Biochemist: An arginine at the very end of the chain marks this site on UPF0235 protein Pan44_21920, from Planctomycetota.

The target sequence is MSVPAISLVADGGDVLLPVRAQPGAKRVGVVGEHGGRLKVAVTAVAEKGKANEALVESVAEAFGLKRSQVTLVSGQTSNQKTFRLSRVSIEVVQSRLAELFEGLAR

The starting nanobody, numbered sequentially, is EVQLVESGGGTVQPGGSLRLSCEVSGTSFFPVRMGWDRQAPGKQRELVATINHFGRTKYADSVKGRFAISRDKDKNTVYLEMNNLKPEDTAVYYCDVTQFSADPEGRITSWGQGTQVTVSS

Predicted starting complex, target first:
Amino acid sequence: MSVPAISLVADGGDVLLPVRAQPGAKRVGVVGEHGGRLKVAVTAVAEKGKANEALVESVAEAFGLKRSQVTLVSGQTSNQKTFRLSRVSIEVVQSRLAELFEGLAR
Amino acid sequence: EVQLVESGGGTVQPGGSLRLSCEVSGTSFFPVRMGWDRQAPGKQRELVATINHFGRTKYADSVKGRFAISRDKDKNTVYLEMNNLKPEDTAVYYCDVTQFSADPEGRITSWGQGTQVTVSS
Repeated sequence: MSVPAISLVADGGDVLLPVRAQPGAKRVGVVGEHGGRLKVAVTAVAEKGKANEALVESVAEAFGLKRSQVTLVSGQTSNQKTFRLSRVSIEVVQSRLAELFEGLAR
Repeated sequence: EVQLVESGGGTVQPGGSLRLSCEVSGTSFFPVRMGWDRQAPGKQRELVATINHFGRTKYADSVKGRFAISRDKDKNTVYLEMNNLKPEDTAVYYCDVTQFSADPEGRITSWGQGTQVTVSS
């Protein structure tokens, strides 16, 4: 099975992660790939800021990063968003994406 | 700290069905993968089924077509539907989860205490 083609960009010691939000889900979570973007499901929330905070938390948890390592840098009001993953190499992010999609190595 | 509690084990006749549940608590993070292992008396623990973060499943050959793993992220619960059970399926079944750690190559796997499944006439 192939690793999904997420359009990651290395930026110094950080990584830019393109995301597509999928609204209307029952829970927040990483669910796949769409157009080079990591697809992340979100619930309906009363305030837009809370949806973005839930996305930050979901991304941090999916990649095993601290909350402080994940910041939204563009797409605050769009389903096409970019997050900065601080202090993590693109090689580690690529490897963790591969493992998330393949899932069985022990 | 992550805690896993298995339930749903019991005794059934050959050909019967059971549904195992595993409730994961102690954190709100999303695991890289979740799964079920089993260990029969005098045997090595073996992988039964896994489900990754994206819902992709894999199964041991001995259970393909009979067992189905699923998860409910709303409850942070993993299930194992076991159908057409056979005496060789008798074992203690363990739920497990695997998480990334902050170390680049780091992984943390946690296991539950297990639930007994017995298939006998």

Structural biologist: The structures are computed, so every effect on binding is a prediction too.

Biochemist: What do the binder replacements T50->I and F100->I do?

Structural biologist: They are predicted to be deleterious, so the start remains the incumbent. Neither design has a reliable pose, leaving no contacts to explain why.

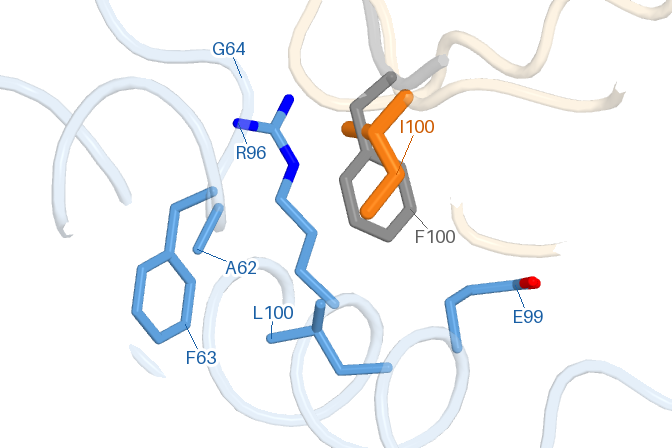
F100->I, old side chain gray and new orange, with target F63, R96, E99 and L100 in blue. Each close-up shows one of several predicted models, with close polar atoms joined by dashes; a bond that most other predictions lack is treated as absent in the text.

Biochemist: And M34->Q with E105->R?

Structural biologist: This mutant is predicted to be strongly beneficial and becomes the incumbent. A credible pose emerges, yet neither binder Q34 in CDR1 nor R105 in CDR3 steadily touches the target, so the effect may be indirect.

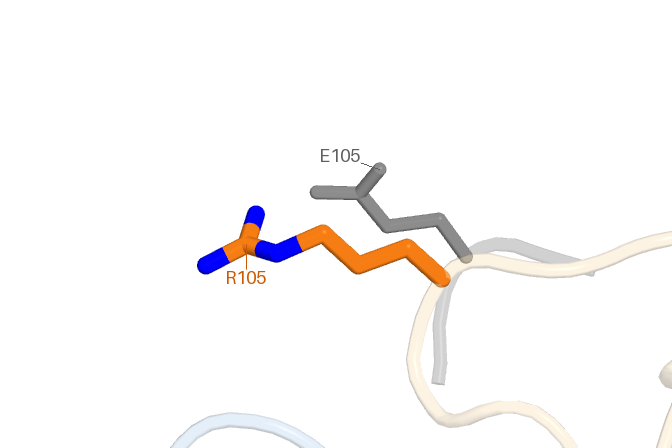
E105->R, with no target residue near enough to draw.

Biochemist: What about V32->I, T50->L, F100->L and D103->S?

Structural biologist: Together they are predicted to be deleterious. Binder I32 keeps the old contacts and L50 adds target R106. In CDR3, however, the leucine loses phenylalanine's contacts with target E99 and L100, and backbone hydrogen bonds to target R96 disappear. Those losses may outweigh gains elsewhere.

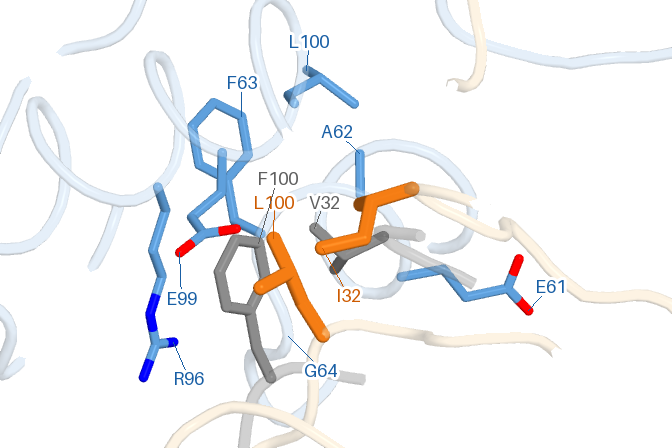
F100->L and V32->I with target F63, R96, E99 and L100.

Biochemist: How do F30->W and P104->S fare?

Structural biologist: They are predicted to be strongly deleterious, with no dependable pose. In the incumbent, binder F30 rests against target E61, A62 and L100, and binder P104 against target V92. Tryptophan may be too bulky, or serine may loosen CDR3.

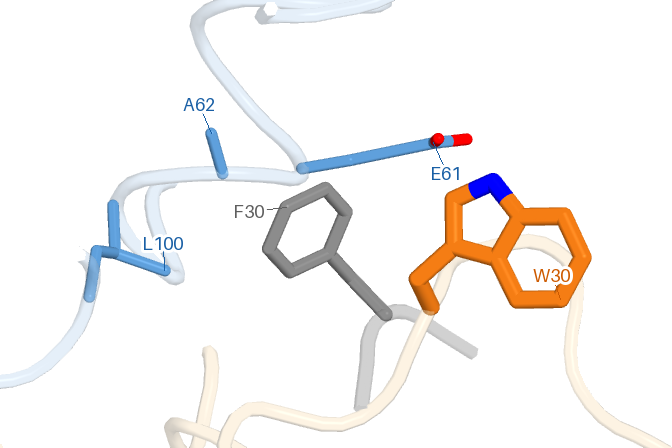
F30->W with target E61, A62 and L100.

Biochemist: And the reversion Q34->M, with F54->L?

Structural biologist: The prediction is strongly deleterious, and the placement becomes uncertain. Binder F54 in CDR2 covers a hydrophobic patch of target V30, V31, G32, L100 and F101. Leucine may fill it less well, though the reversion could also matter.

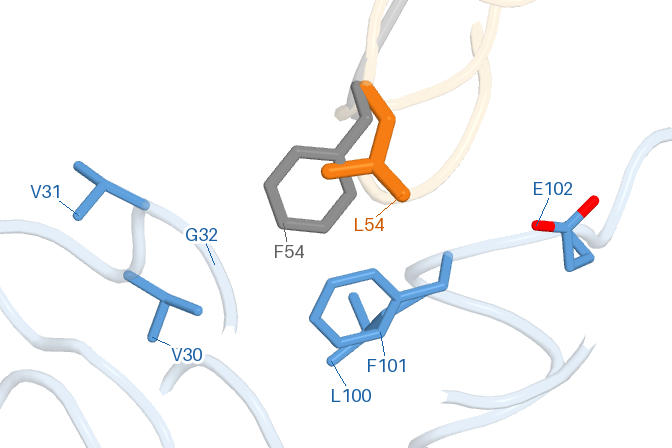
F54->L with target V30, V31, G32, L100 and F101.

Biochemist: What of R56->Y and P104->F?

Structural biologist: That pair is predicted to be strongly deleterious, leaving no clear pose. Tyrosine cannot reproduce the CDR2 arginine's salt bridge to target E102, while phenylalanine adds bulk where proline meets target V92.

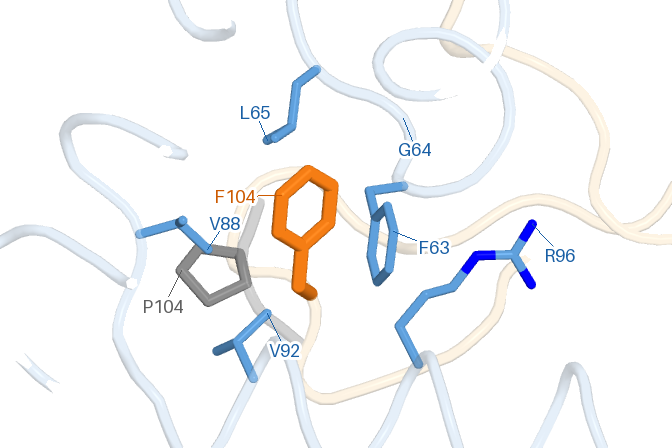
P104->F with target F63, V92 and R96.

Biochemist: F54->R with S101->F?

Structural biologist: These are predicted to be strongly deleterious, and the binder finds no settled position. Burying a charge in the hydrophobic patch is probably costly. Replacing binder S101 may also disturb its backbone hydrogen bond to target R96.

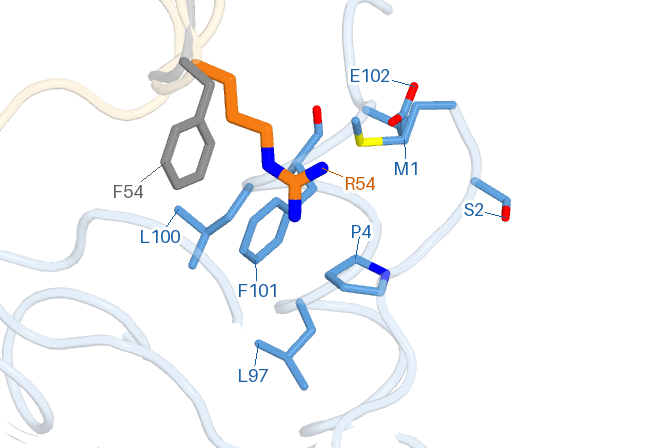
F54->R with target L97, L100 and F101.

Biochemist: What happens with F30->Y and R56->L?

Structural biologist: The mutant is predicted to be strongly deleterious and cannot be placed reliably. Leucine forfeits the salt bridge to target E102, and the new CDR1 hydroxyl may fit poorly near target A62 and L100.

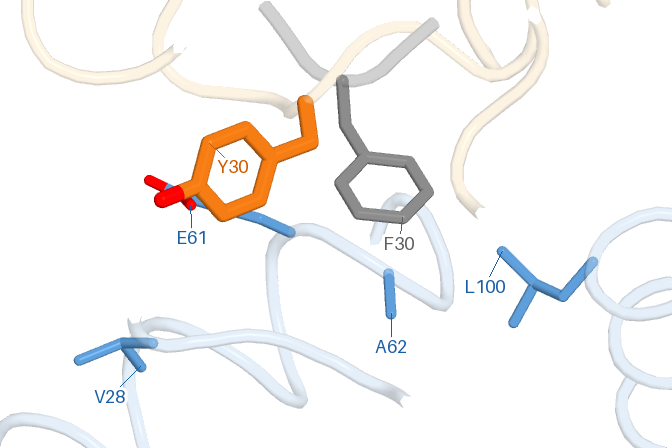
F30->Y with target V28, E61, A62 and L100.

Biochemist: And F54->I plus G106->K?

Structural biologist: They are predicted to be strongly deleterious, without a trustworthy pose. Branched isoleucine lacks the flat ring that covers the hydrophobic patch, and lysine puts positive charge where the CDR3 glycine grazes target R96.

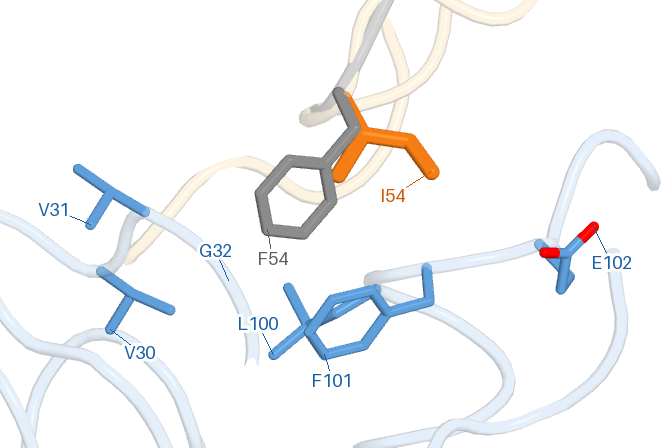
F54->I with target V30, V31, L100 and F101.

Biochemist: Suppose F54->L accompanies D96->Q?

Structural biologist: That is predicted to be strongly deleterious, with the pose unresolved. Besides losing the aromatic ring, the binder gives up the CDR3 charge that pairs with target R106. Either loss could contribute.

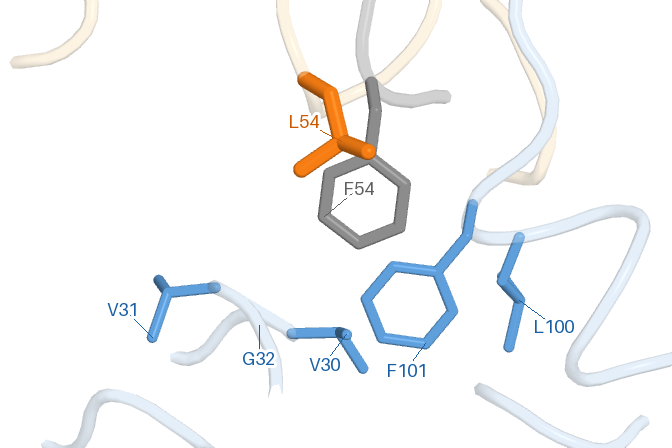
F54->L beside target V30, V31, G32, L100 and F101.

Biochemist: How about F54->A, T57->S, T98->S and G106->R?

Structural biologist: The set is predicted to be strongly deleterious and yields no convincing pose. Binder T57, T98 and G106 have little or no target contact beforehand, so emptying the hydrophobic patch is a plausible cause, though not an isolated one.

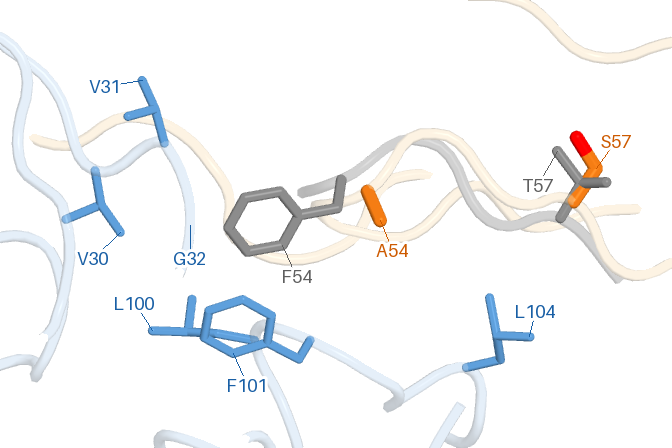
F54->A and T57->S with target V30, L100, F101 and L104.

Biochemist: What do R33->Y and A102->L give?

Structural biologist: They are predicted to be strongly deleterious, although a pose persists. The CDR1 tyrosine lies along target G103, L104 and R106 but loses arginine's salt bridge to target E99. The CDR3 leucine reaches target L65 and K66, while binder N52 and R56 leave target L104. Either replacement might be shifting the interface.

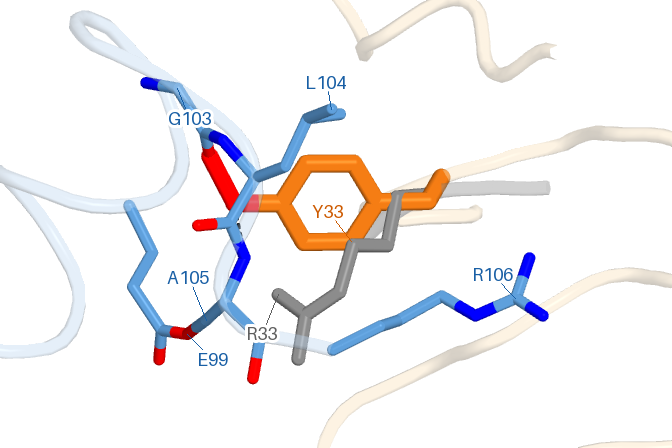
R33->Y with target E99, G103, L104 and R106.

Biochemist: And R56->K with P104->V?

Structural biologist: The pair is predicted to be deleterious. Lysine keeps the salt bridge to target E102 but loses arginine's packing there and on L104, and valine lacks proline's contacts with target V92 and R96. Keeping the charge apparently does not make up for these losses.

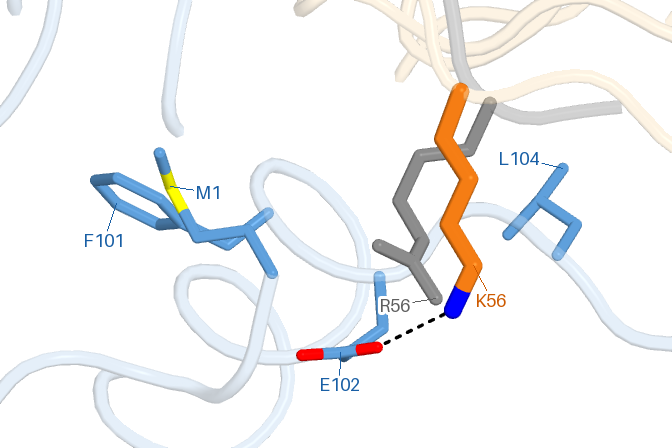
R56->K with target F101, E102 and L104.

Biochemist: R33->L together with F54->L?

Structural biologist: They are predicted to be strongly deleterious, and no firm pose remains. The salt bridge to target E99 and the ring on the hydrophobic patch go together, so their effects cannot be separated.

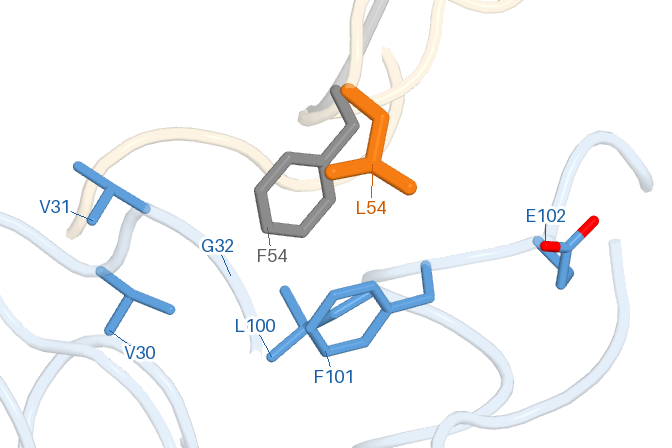
F54->L with target V30, V31, L100 and F101.

Biochemist: What about D96->Y and Q99->R?

Structural biologist: These CDR3 replacements are predicted to be beneficial, and both enter the incumbent. Binder Y96 trades the salt bridge with target R106 for packing, and framework W111 joins it. Aromatic rings suit arginine's flat guanidinium group, which may explain the gain. Binder R99 makes no lasting contact but could contribute indirectly.

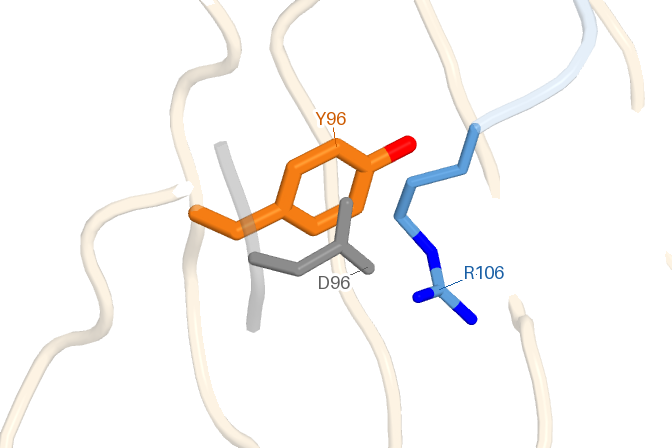
D96->Y with target R106.

Biochemist: How do R33->P and S101->T compare?

Structural biologist: They are predicted to be strongly deleterious, with no assured placement. Binder R33 pairs with target E99 and lies along L104, A105 and R106. Proline has neither that charge nor that reach, and threonine may perturb the backbone bond to target R96.

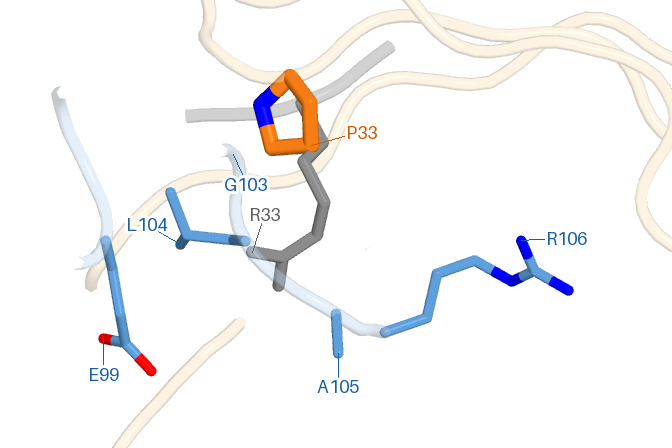
R33->P with target E99, L104, A105 and R106.

Biochemist: And F29->Y, R33->Y, D103->S and R107->H?

Structural biologist: This mutant is predicted to be beneficial and takes over as incumbent. Binder Y33 and H107 exchange salt bridges to target E99 for hydrogen bonds and packing, with Y33 also lining target G103 through R106. Binder Y29 meets target V28. Histidine may ease repulsion from target R96, although binder S103 and P104 no longer hydrogen-bond to it. R33->Y and D103->S also appear in deleterious mutants, so neither earns individual credit.

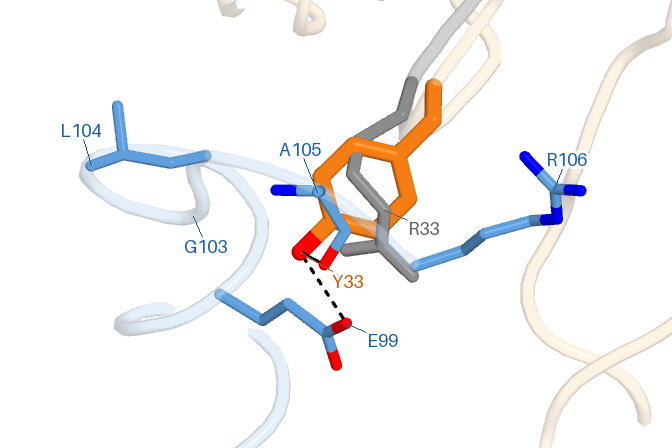
R33->Y with target E99 and G103 through R106.

Biochemist: What of Y29->R, Y96->K, F100->W and S103->I?

Structural biologist: They are predicted to be strongly deleterious, and the pose becomes doubtful. Lysine may repel target R106, tryptophan may crowd target F63 and R96, and the ring against target V28 is gone. Binder S103 has no stable contact to lose.

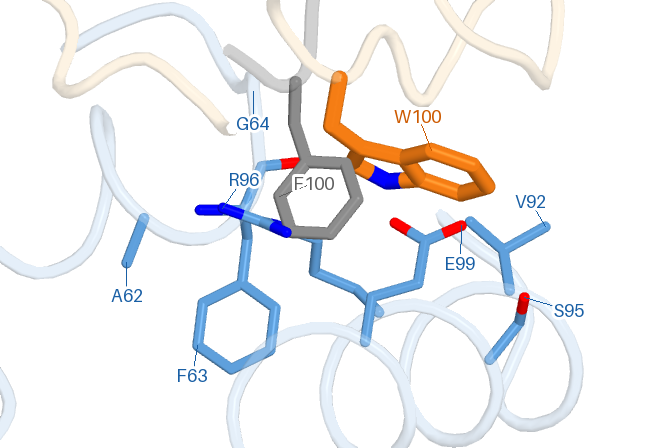
F100->W with target F63, R96 and E99.

Biochemist: Which design is best overall?

Structural biologist: The one carrying F29->Y, R33->Y, M34->Q, D96->Y, Q99->R, D103->S, E105->R and R107->H. Relative to the start, the combination is predicted to be strongly beneficial, with moderate confidence in the interface.

Its sequence is EVQLVESGGGTVQPGGSLRLSCEVSGTSYFPVYQGWDRQAPGKQRELVATINHFGRTKYADSVKGRFAISRDKDKNTVYLEMNNLKPEDTAVYYCYVTRFSASPRGHITSWGQGTQVTVSS

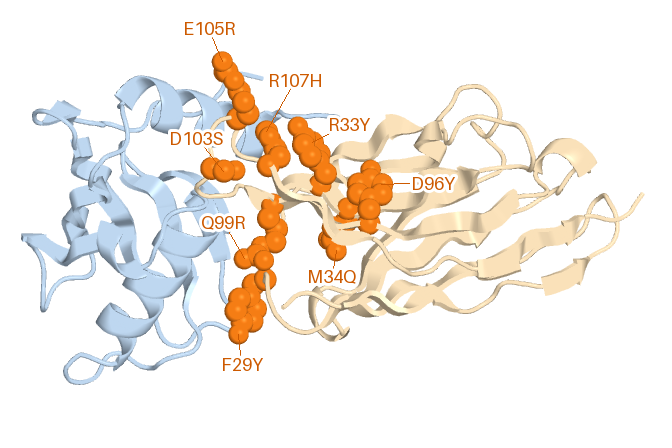
The final complex, target pale blue and binder pale orange, with side chains that differ from the start as orange spheres.

Biochemist: So what does this target want from a binder?

Structural biologist: The predictions favor aromatic packing edged with polar partners. Binder F54 covers the target patch around V30 and F101, binder F100 meets target F63 and R96, and binder Y29 and F30 lie against target V28. The target's terminal R106 is surrounded by binder Y33, Y96 and W111, with a salt bridge from framework D37. Binder R56 supplies charge and packing at target E102, binder Y33 and H107 hydrogen-bond to target E99, and the backbone of binder S101 and A102 engages target R96 and G64.

They also favor keeping binder Q34 and R105, despite their lack of steady contacts. They disfavor replacing binder F30, F54, R56, F100 or P104, putting leucine or proline at position 33, or adding positive charge at binder positions 96 and 106. Each of those cautions is inferred from replacements made in combination.